# Design review: a nanobody against a Shouchella DUF3168 protein

The target is a DUF3168 domain-containing protein from Shouchella, possibly just one domain of it. The binder is a 126-residue nanobody.

Target sequence: MEHIDIINAIIKLIYKRTGLFVVPSGTVGDKPDYPYVSYTITSPYLAVHRGVEHEGMFSEQWECVVSLLFHVKNDALEAMGLSKAIAQYFKTQPAQQFLREHGIVWVSNDGFGNRDTFLTVSMERRHGFDVKLRTYETIQHTTASDFETIENIET

Starting design: EVQLQASGGGLVQAGGSLRLSCAASGRTFRLFNDAWFRQAPGKEREFVTAILYGGGTTSYTDSVKGRFTISRDNAKNTVYLEMNSLKPEDTAVYYCATVFIGDSDDPSDPSELNYWGQGTQVTVSS

Computed backbone of the complex, before any changes:
């Protein structure tokens, strides 16, 4: 599971429910019109367990944290309501079923709050939360032939 | 409480045009997905079109594609249905409906819409 796959699943959920575009944070010149959503991957890899070995494969569950920011013109209560609605939506059975079909498990929402800055007080209103998601990854092991290449480096 | 008032219906000749309006009140925030449905005499209520909160996503039933356009004025809290090239088979009572974005996966399913207007009659003569 790649991070882009996780982001694409989030994008699909938000877009299907609301019609909102989701863009990376810090996008300049290409931002959608209000309202829109931006994301940042704030914790890209949190190992949950040591993982498991089976028949030449290593598998582990890992988590990441995606910070979602909801951008609304002039209406702070709309920004808050939008953020809350999406946070709650991720907890519902349909949203969690969609995520599970893409190999993703919702863990928690945290850090819900106002994200305004002094520069956006009069026009842009921001609210957001951090979503923690869990997935798994399987890695094939190095074969004995790879180690033979290393062993051929001799005196 | 969310209340919807549909208007703009009337009698029009085939090939003509009408614009329906759905004015909303009691919506604390503009966080809603909106839809139009219609019901002809003796038939089930059917989906016509929807517009999502973001405004970039619209959907239409096949029989109205290219003839009908949904739009929304957020400042007036009003949804519009522009109907062109009207046909006698478009004759129906037209209902607007809405749902909070937190509650619905599919605004084309009438069971997923929480608030309904009274409807406005559209009659298209031959």

All structures and outcomes here come from comparing computer predictions, and none is measured. Numbering runs sequentially along each chain and follows no antibody scheme. Swaps are always in the binder, and the partners they touch belong to the target.

The starting design uses all three binding loops. In CDR1, F29 and L31 lie against the target helix spanning L77 to L82, and N33 hydrogen-bonds to the backbone of target R17. In CDR2, L52 rests on target T18 and G19, Y53 sits among L20, P35, E78 and L82, and T57 meets Y15. In CDR3, F100 and I101 cover target A85, while backbone groups and D105 engage target R17.

## The CDR1 and CDR2 contacts

The first mutant combines F29R and S104W. F29 lies against target L77 and E78, and S104 bonds to target R17 through its backbone. The prediction is no gain and no loss, so the starting design stays. R29 only grazes target G81, W104 keeps the backbone bond, and the binder's G56 gains one to target Y15. The F29 packing looks dispensable, unless the other changes offset its loss.

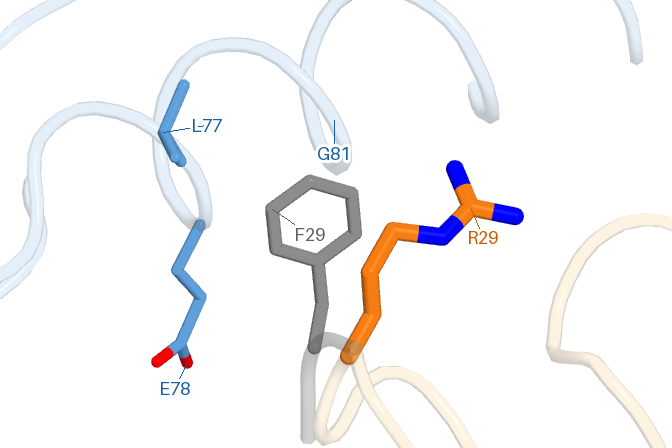
F29R beside target L77, E78 and G81, with the old side chain gray, the new one orange and target residues blue. These views use one predicted model apiece and draw its polar contacts as dashes; the text goes by what most predictions agree on, which may be fewer bonds.

G56N and F100Y replace a glycine that skims target Y15 and G19 and a ring that rests on target A85. The predicted grip tightens, and this becomes the best design so far. N56 hydrogen-bonds to the backbone of target G19 and leans on F21, while Y100 only brushes G81 and A85. The new contacts suggest that asparagine fills unused space, though neither swap is tested alone.

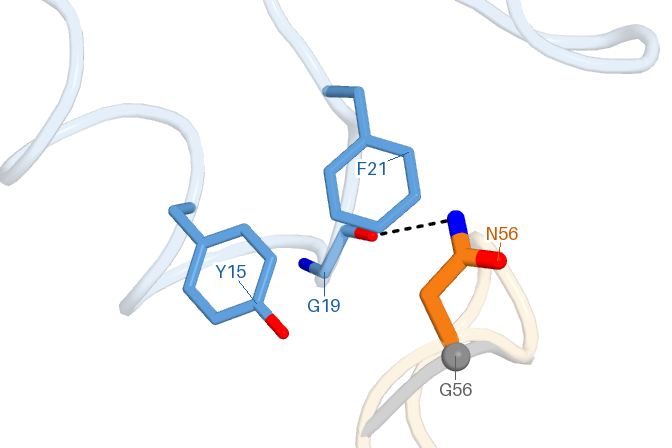
G56N with target Y15, G19 and F21.

F29R and L31K put positive charges where F29 touches target L77 and L31 covers E78, G81 and L82. Against the best design so far, predicted binding is far weaker, and the pair is dropped. The mutant cannot be placed reliably. Since F29R is tolerated in the first mutant, suspicion falls on lysine, which may be costly to bury against this helix.

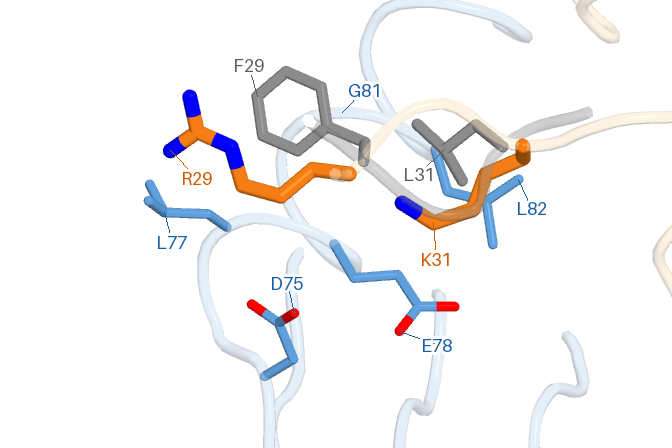
L31K and F29R near target L77, E78, G81 and L82.

L52N and Y53L alter neighbors in CDR2. L52 contacts target T18 and G19, while Y53 fills its niche, bonds to target E78 and pairs backbones with T18. With these swaps, the hold is expected to loosen sharply, so neither is kept. No dependable pose emerges, but losing both a nonpolar contact and an aromatic ring is a plausible cause.

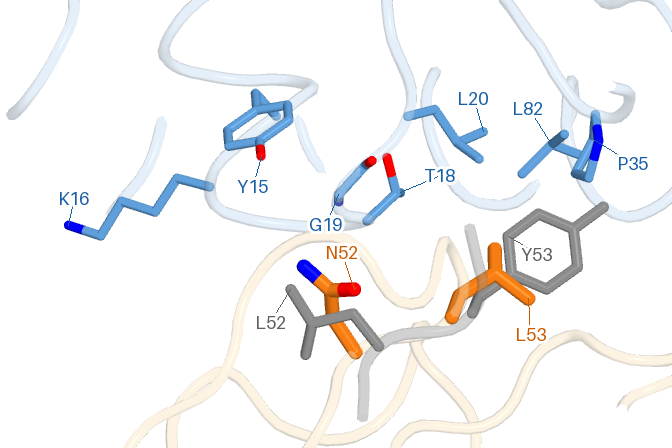
Y53L and L52N among target T18, G19, L20, P35 and L82.

T57R and D109T change a threonine that hydrogen-bonds to target Y15 and an aspartate with no lasting contact. This mutant is a keeper, predicted to bind better. R57 lies along target Y15 and bonds to the K16 backbone, and the binder's N56 adds a backbone bond to Y15. T109 makes no consistent contact, so arginine's reach is the likelier explanation, although an effect of removing the negative charge remains possible.

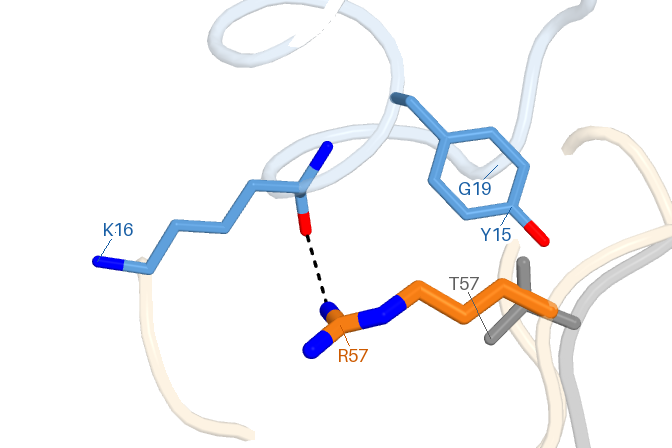
T57R with target Y15, K16 and G19.

## Around target R17, T18 and L82

G55S and G102S add side chains to two glycines. G55 skims target G19, and the G102 backbone bonds to target R17. The modelled grip loosens greatly, and both glycines stay. S55 grazes target T18, while S102 keeps its bond and adds packing against A85. These contacts do not explain the loss; one or both loops may need glycine's conformational freedom.

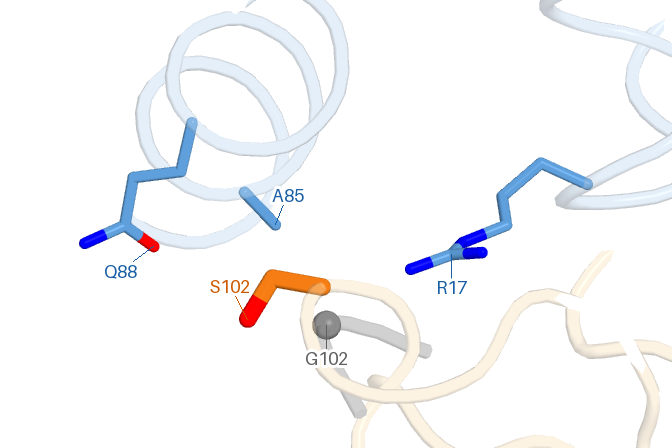
G102S with target R17, A85 and Q88.

Y53V and D103E replace the ring among target L20, P35, E78 and L82 and lengthen an aspartate that brushes target R17. Compared with the best design so far, the mutant is computed to be much weaker and is set aside. Its placement is uncertain. Valine probably cannot span the tyrosine's niche, though the glutamate may contribute too.

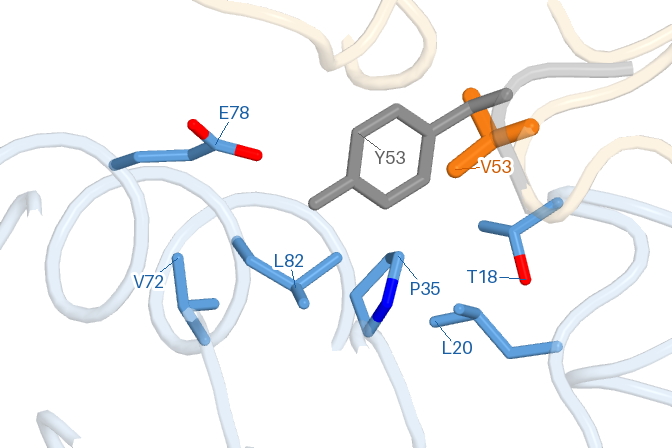
Y53V laid onto the earlier design's pose, with target L20, P35, E78 and L82.

L31N and D105W change the leucine on target E78, G81 and L82 and an aspartate that forms a salt bridge with target R17 and a hydrogen bond with Y89. With both present, the predicted hold slackens severely, and the pair is rejected. N31 scarcely reaches the helix, and W105 trades the polar bonds for packing against target R17 and T92. Either lost leucine packing or added CDR3 bulk could be responsible.

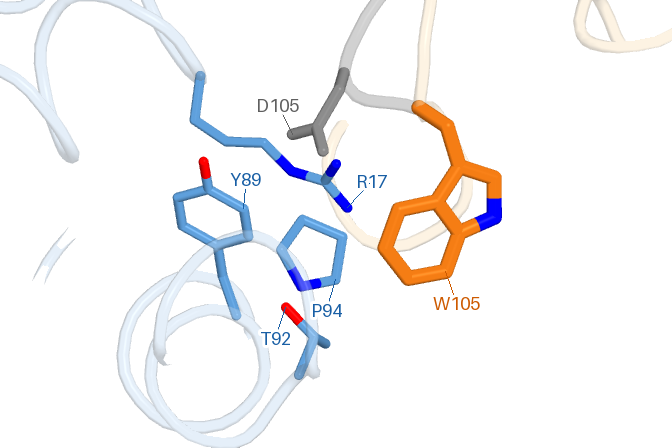
D105W with target R17, Y89, T92 and P94.

Y53P and G55S replace the tyrosine, whose backbone pairs with target T18, and the glycine near target G19. This mutant is one to drop, predicted to bind far worse. The binder adopts a different pose, with P53 just reaching target I4 and S55 finding no stable partner. Proline lacks both an aromatic ring and a backbone NH, which may undo the fit of CDR2.

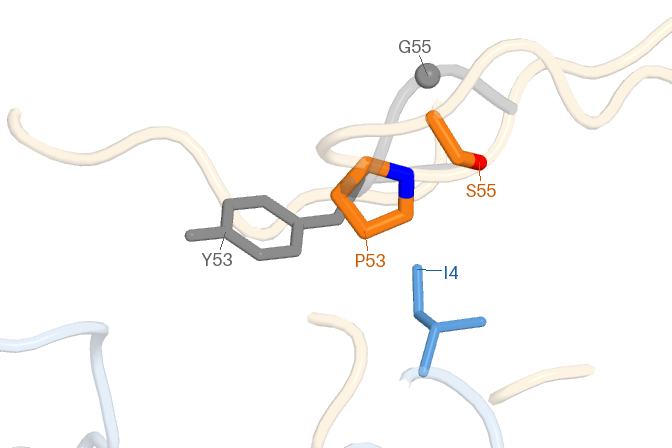
Y53P and G55S with target I4, the old binder laid onto the new pose.

R57V and Y100W exchange the arginine on target Y15 and K16 and the tyrosine that brushes target G81 and A85. The computed grip loosens, so the best design so far stands. V57 loses regular contact, and W100 only skims target A85 and Q88. Valine seems too short, and the larger ring offers little in return.

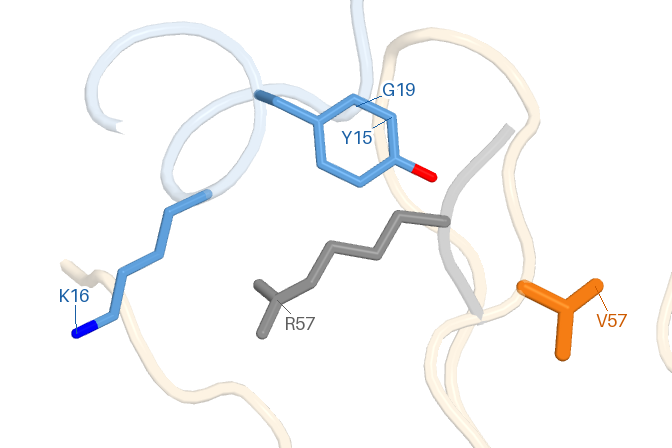
R57V with target Y15, K16 and G19.

## CDR3 between target R17 and Q88

D103S and S104G shrink two CDR3 residues. D103 grazes target R17, and the S104 backbone bonds to it. Against the best design so far, predicted binding is stronger, and both swaps carry forward. S103 bonds to target R17 through backbone and side chain, while G104 lightly touches R17, Y89, T92 and P94. The binder's Y100 now bonds to target R17 and Q88 and rests on A85. The loop appears to resettle, outweighing the loss of the D105 salt bridge and of L31 packing against target E78.

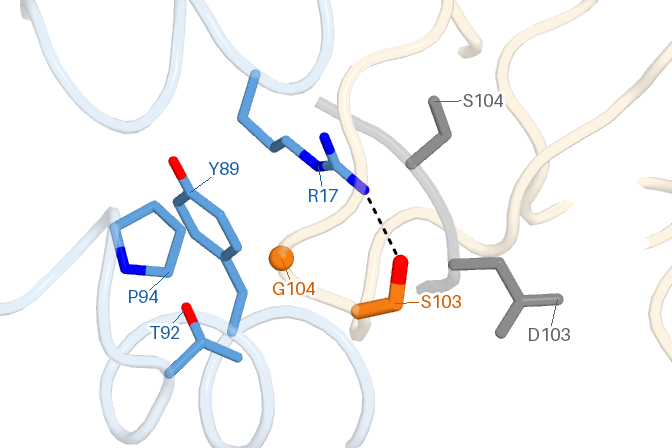
D103S and S104G with target R17, Y89, T92 and P94.

N33Q and Y100N alter the asparagine bonded to the target R17 backbone and the ring lying on target A85 and Q88. Given these swaps, the hold is expected to weaken greatly, and they are discarded. Both positions still bond to R17, but the ring's contacts vanish and the binder's I101 leaves target T18. That points toward the missing tyrosine without clearing the longer glutamine.

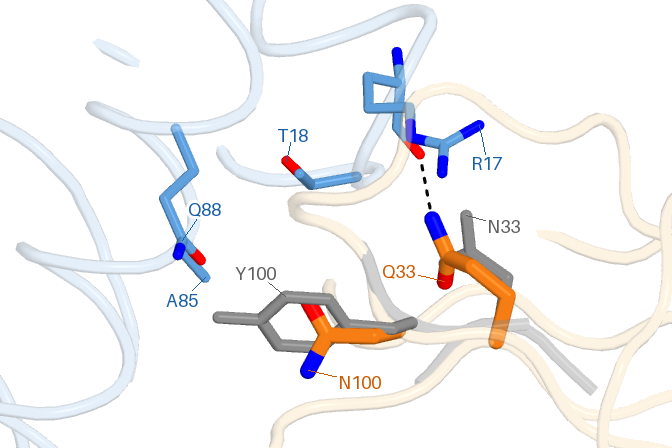
Y100N and N33Q with target R17, T18, A85 and Q88.

R57I and S103W replace the arginine along target Y15 and K16 and the serine bonded to target R17. The mutant is dropped, with far worse predicted binding. I57 has no persistent partner, and W103 keeps only the backbone bond. The binder's N56 shifts its packing from target F21 to G19, and D105 meets target P94. Losing side-chain hydrogen bonds at both swapped positions probably outweighs this new packing.

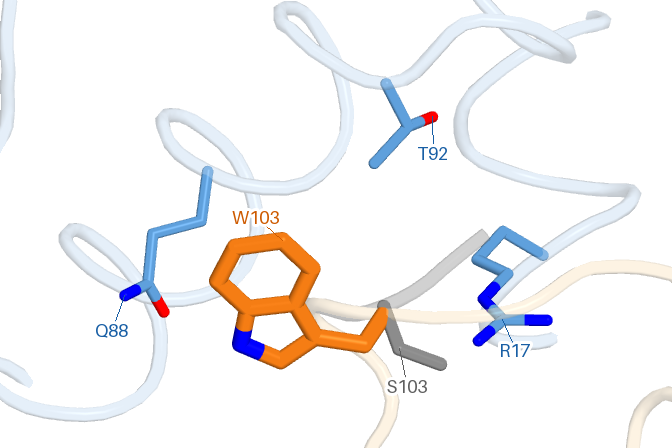
S103W with target R17, Q88 and T92.

## CDR2 against target L20, F21 and P35

Y53D and D106Y change the tyrosine that contacts target L20, P35, L82 and E78 and an aspartate at the fringe of target R17. The predicted grip loosens drastically, and neither swap survives. The pose shifts, neither new residue holds a contact, and the binder's G54, N56 and R57 lose interactions with target T18, F21 and K16, respectively. A carboxylate likely suits neither the nonpolar niche nor nearby E78.

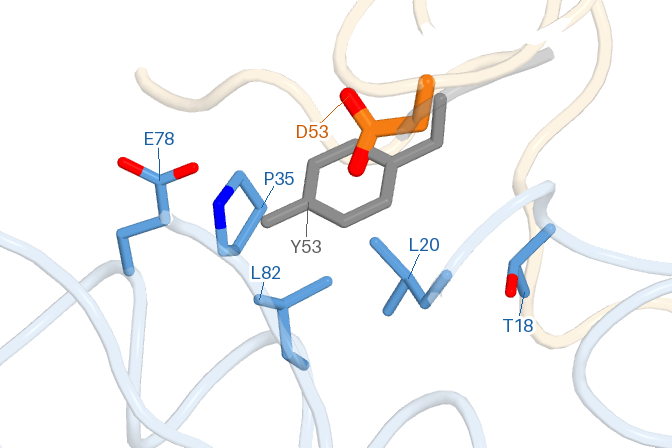
Y53D with target T18, L20, P35, E78 and L82.

Y53H and Y100T replace the ring beside target L20 and P35 and the ring on target A85 and Q88. Relative to the best design so far, modelled binding is far weaker, so both tyrosines remain. There is no trustworthy pose to inspect. Smaller side chains may underfill both sites, but histidine cannot be judged separately.

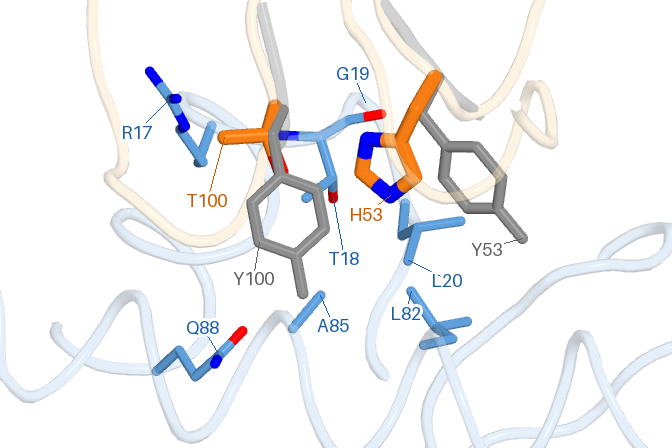
Y53H and Y100T laid onto the earlier design's pose, with target R17, L20, L82, A85 and Q88.

N56G and G104S restore two starting residues. N56 engages target G19 and F21, while G104 skims target R17, Y89, T92 and P94. With both reversions, the hold is predicted to loosen greatly, and they are not adopted. The binder sits differently, with neither position in stable contact. Because the starting design occupies the original site with these same residues, their effect seems to depend on the surrounding sequence.

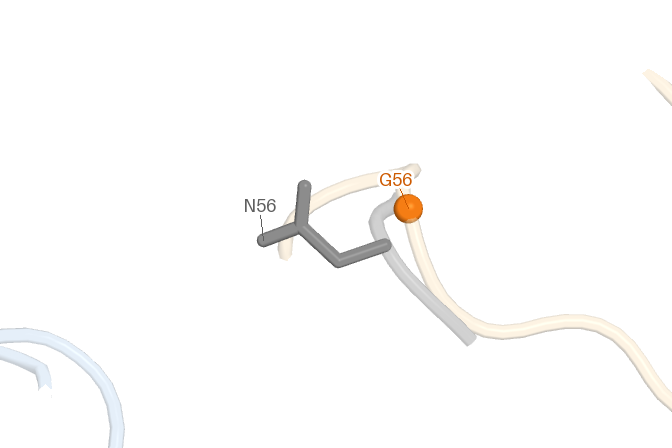
N56G with the old binder laid onto the new pose and no target residue close enough to draw.

## The polar contacts at target R17

S103M and D105F put nonpolar side chains at two positions that hydrogen-bond to target R17. This mutant is predicted to bind far worse and is dropped. M103 merely grazes R17, F105 keeps its backbone bond, and the binder's G102 loses its backbone pairing with target Y89. Added bulk may keep CDR3 from lying close.

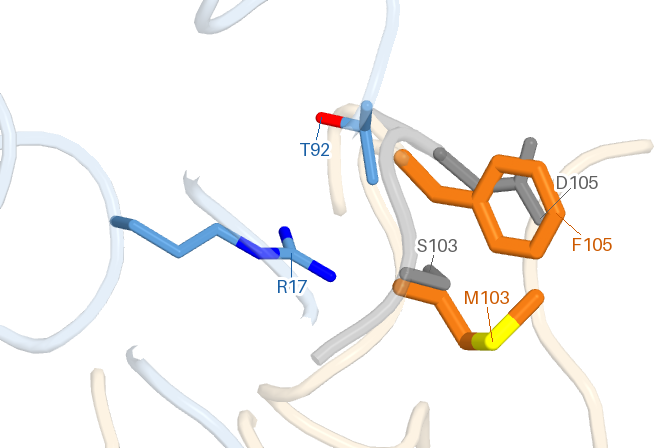
S103M and D105F with target R17 and T92.

N33L and D105N change the asparagine that bonds to the target R17 backbone and the aspartate whose own backbone bonds to R17. The computed grip loosens, and the pair is left out. L33 packs against R17 without a hydrogen bond, and N105 retains its backbone bond. The binder's G102 and S103 lose backbone bonds to target Y89 and R17, suggesting an interdependent network.

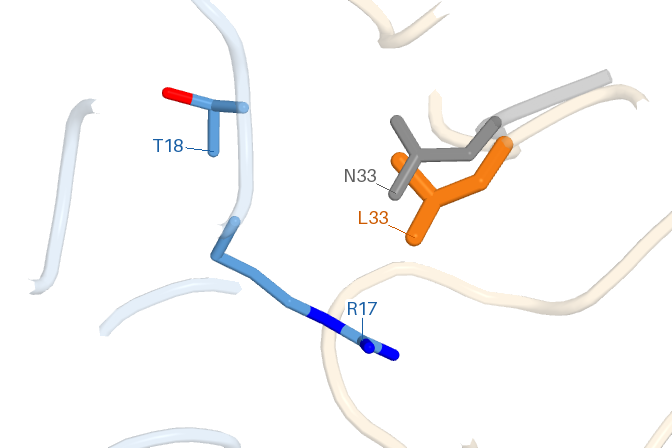
N33L with target R17 and T18.

## The whole interface

The best design overall carries G56N, T57R, F100Y, D103S, S104G and D109T. It is predicted to bind far better than the start, with a confidently modelled interface.

Final design: EVQLQASGGGLVQAGGSLRLSCAASGRTFRLFNDAWFRQAPGKEREFVTAILYGGNRTSYTDSVKGRFTISRDNAKNTVYLEMNSLKPEDTAVYYCATVYIGSGDDPSTPSELNYWGQGTQVTVSS

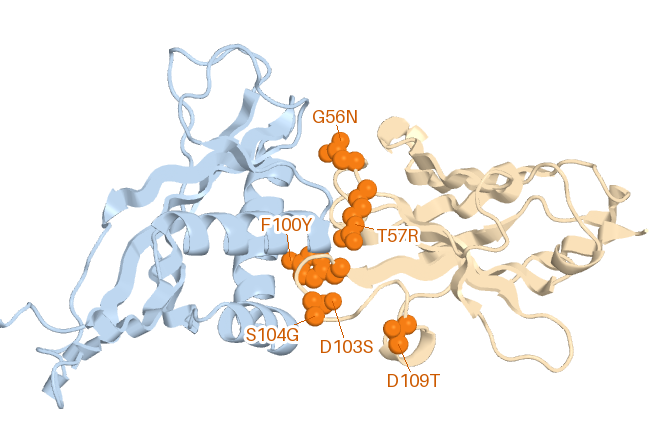
The final complex, with the target pale blue, the binder pale orange and side chains that differ from the start as orange spheres.

The predictions favor nonpolar packing around target L20, P35 and L82, supplied by the binder's Y53 and L31, with Y53 and R30 also making polar contacts to target E78. They favor asparagine at binder position 56 and a long arginine at 57, each reaching the target backbone. Around target R17, they favor N33 and a compact CDR3, with Y100 and I101 on target A85, followed by small G102, S103 and G104 and then D105.

The predictions disfavor mutants that replace Y53, make position 31 polar, put branched nonpolar residues at 57, add a side chain at 55 or 102, or add bulk at 103 or 105. All swaps come in pairs, so these preferences are inferences, best supported at Y53, where every replacement tried accompanies a large predicted loss.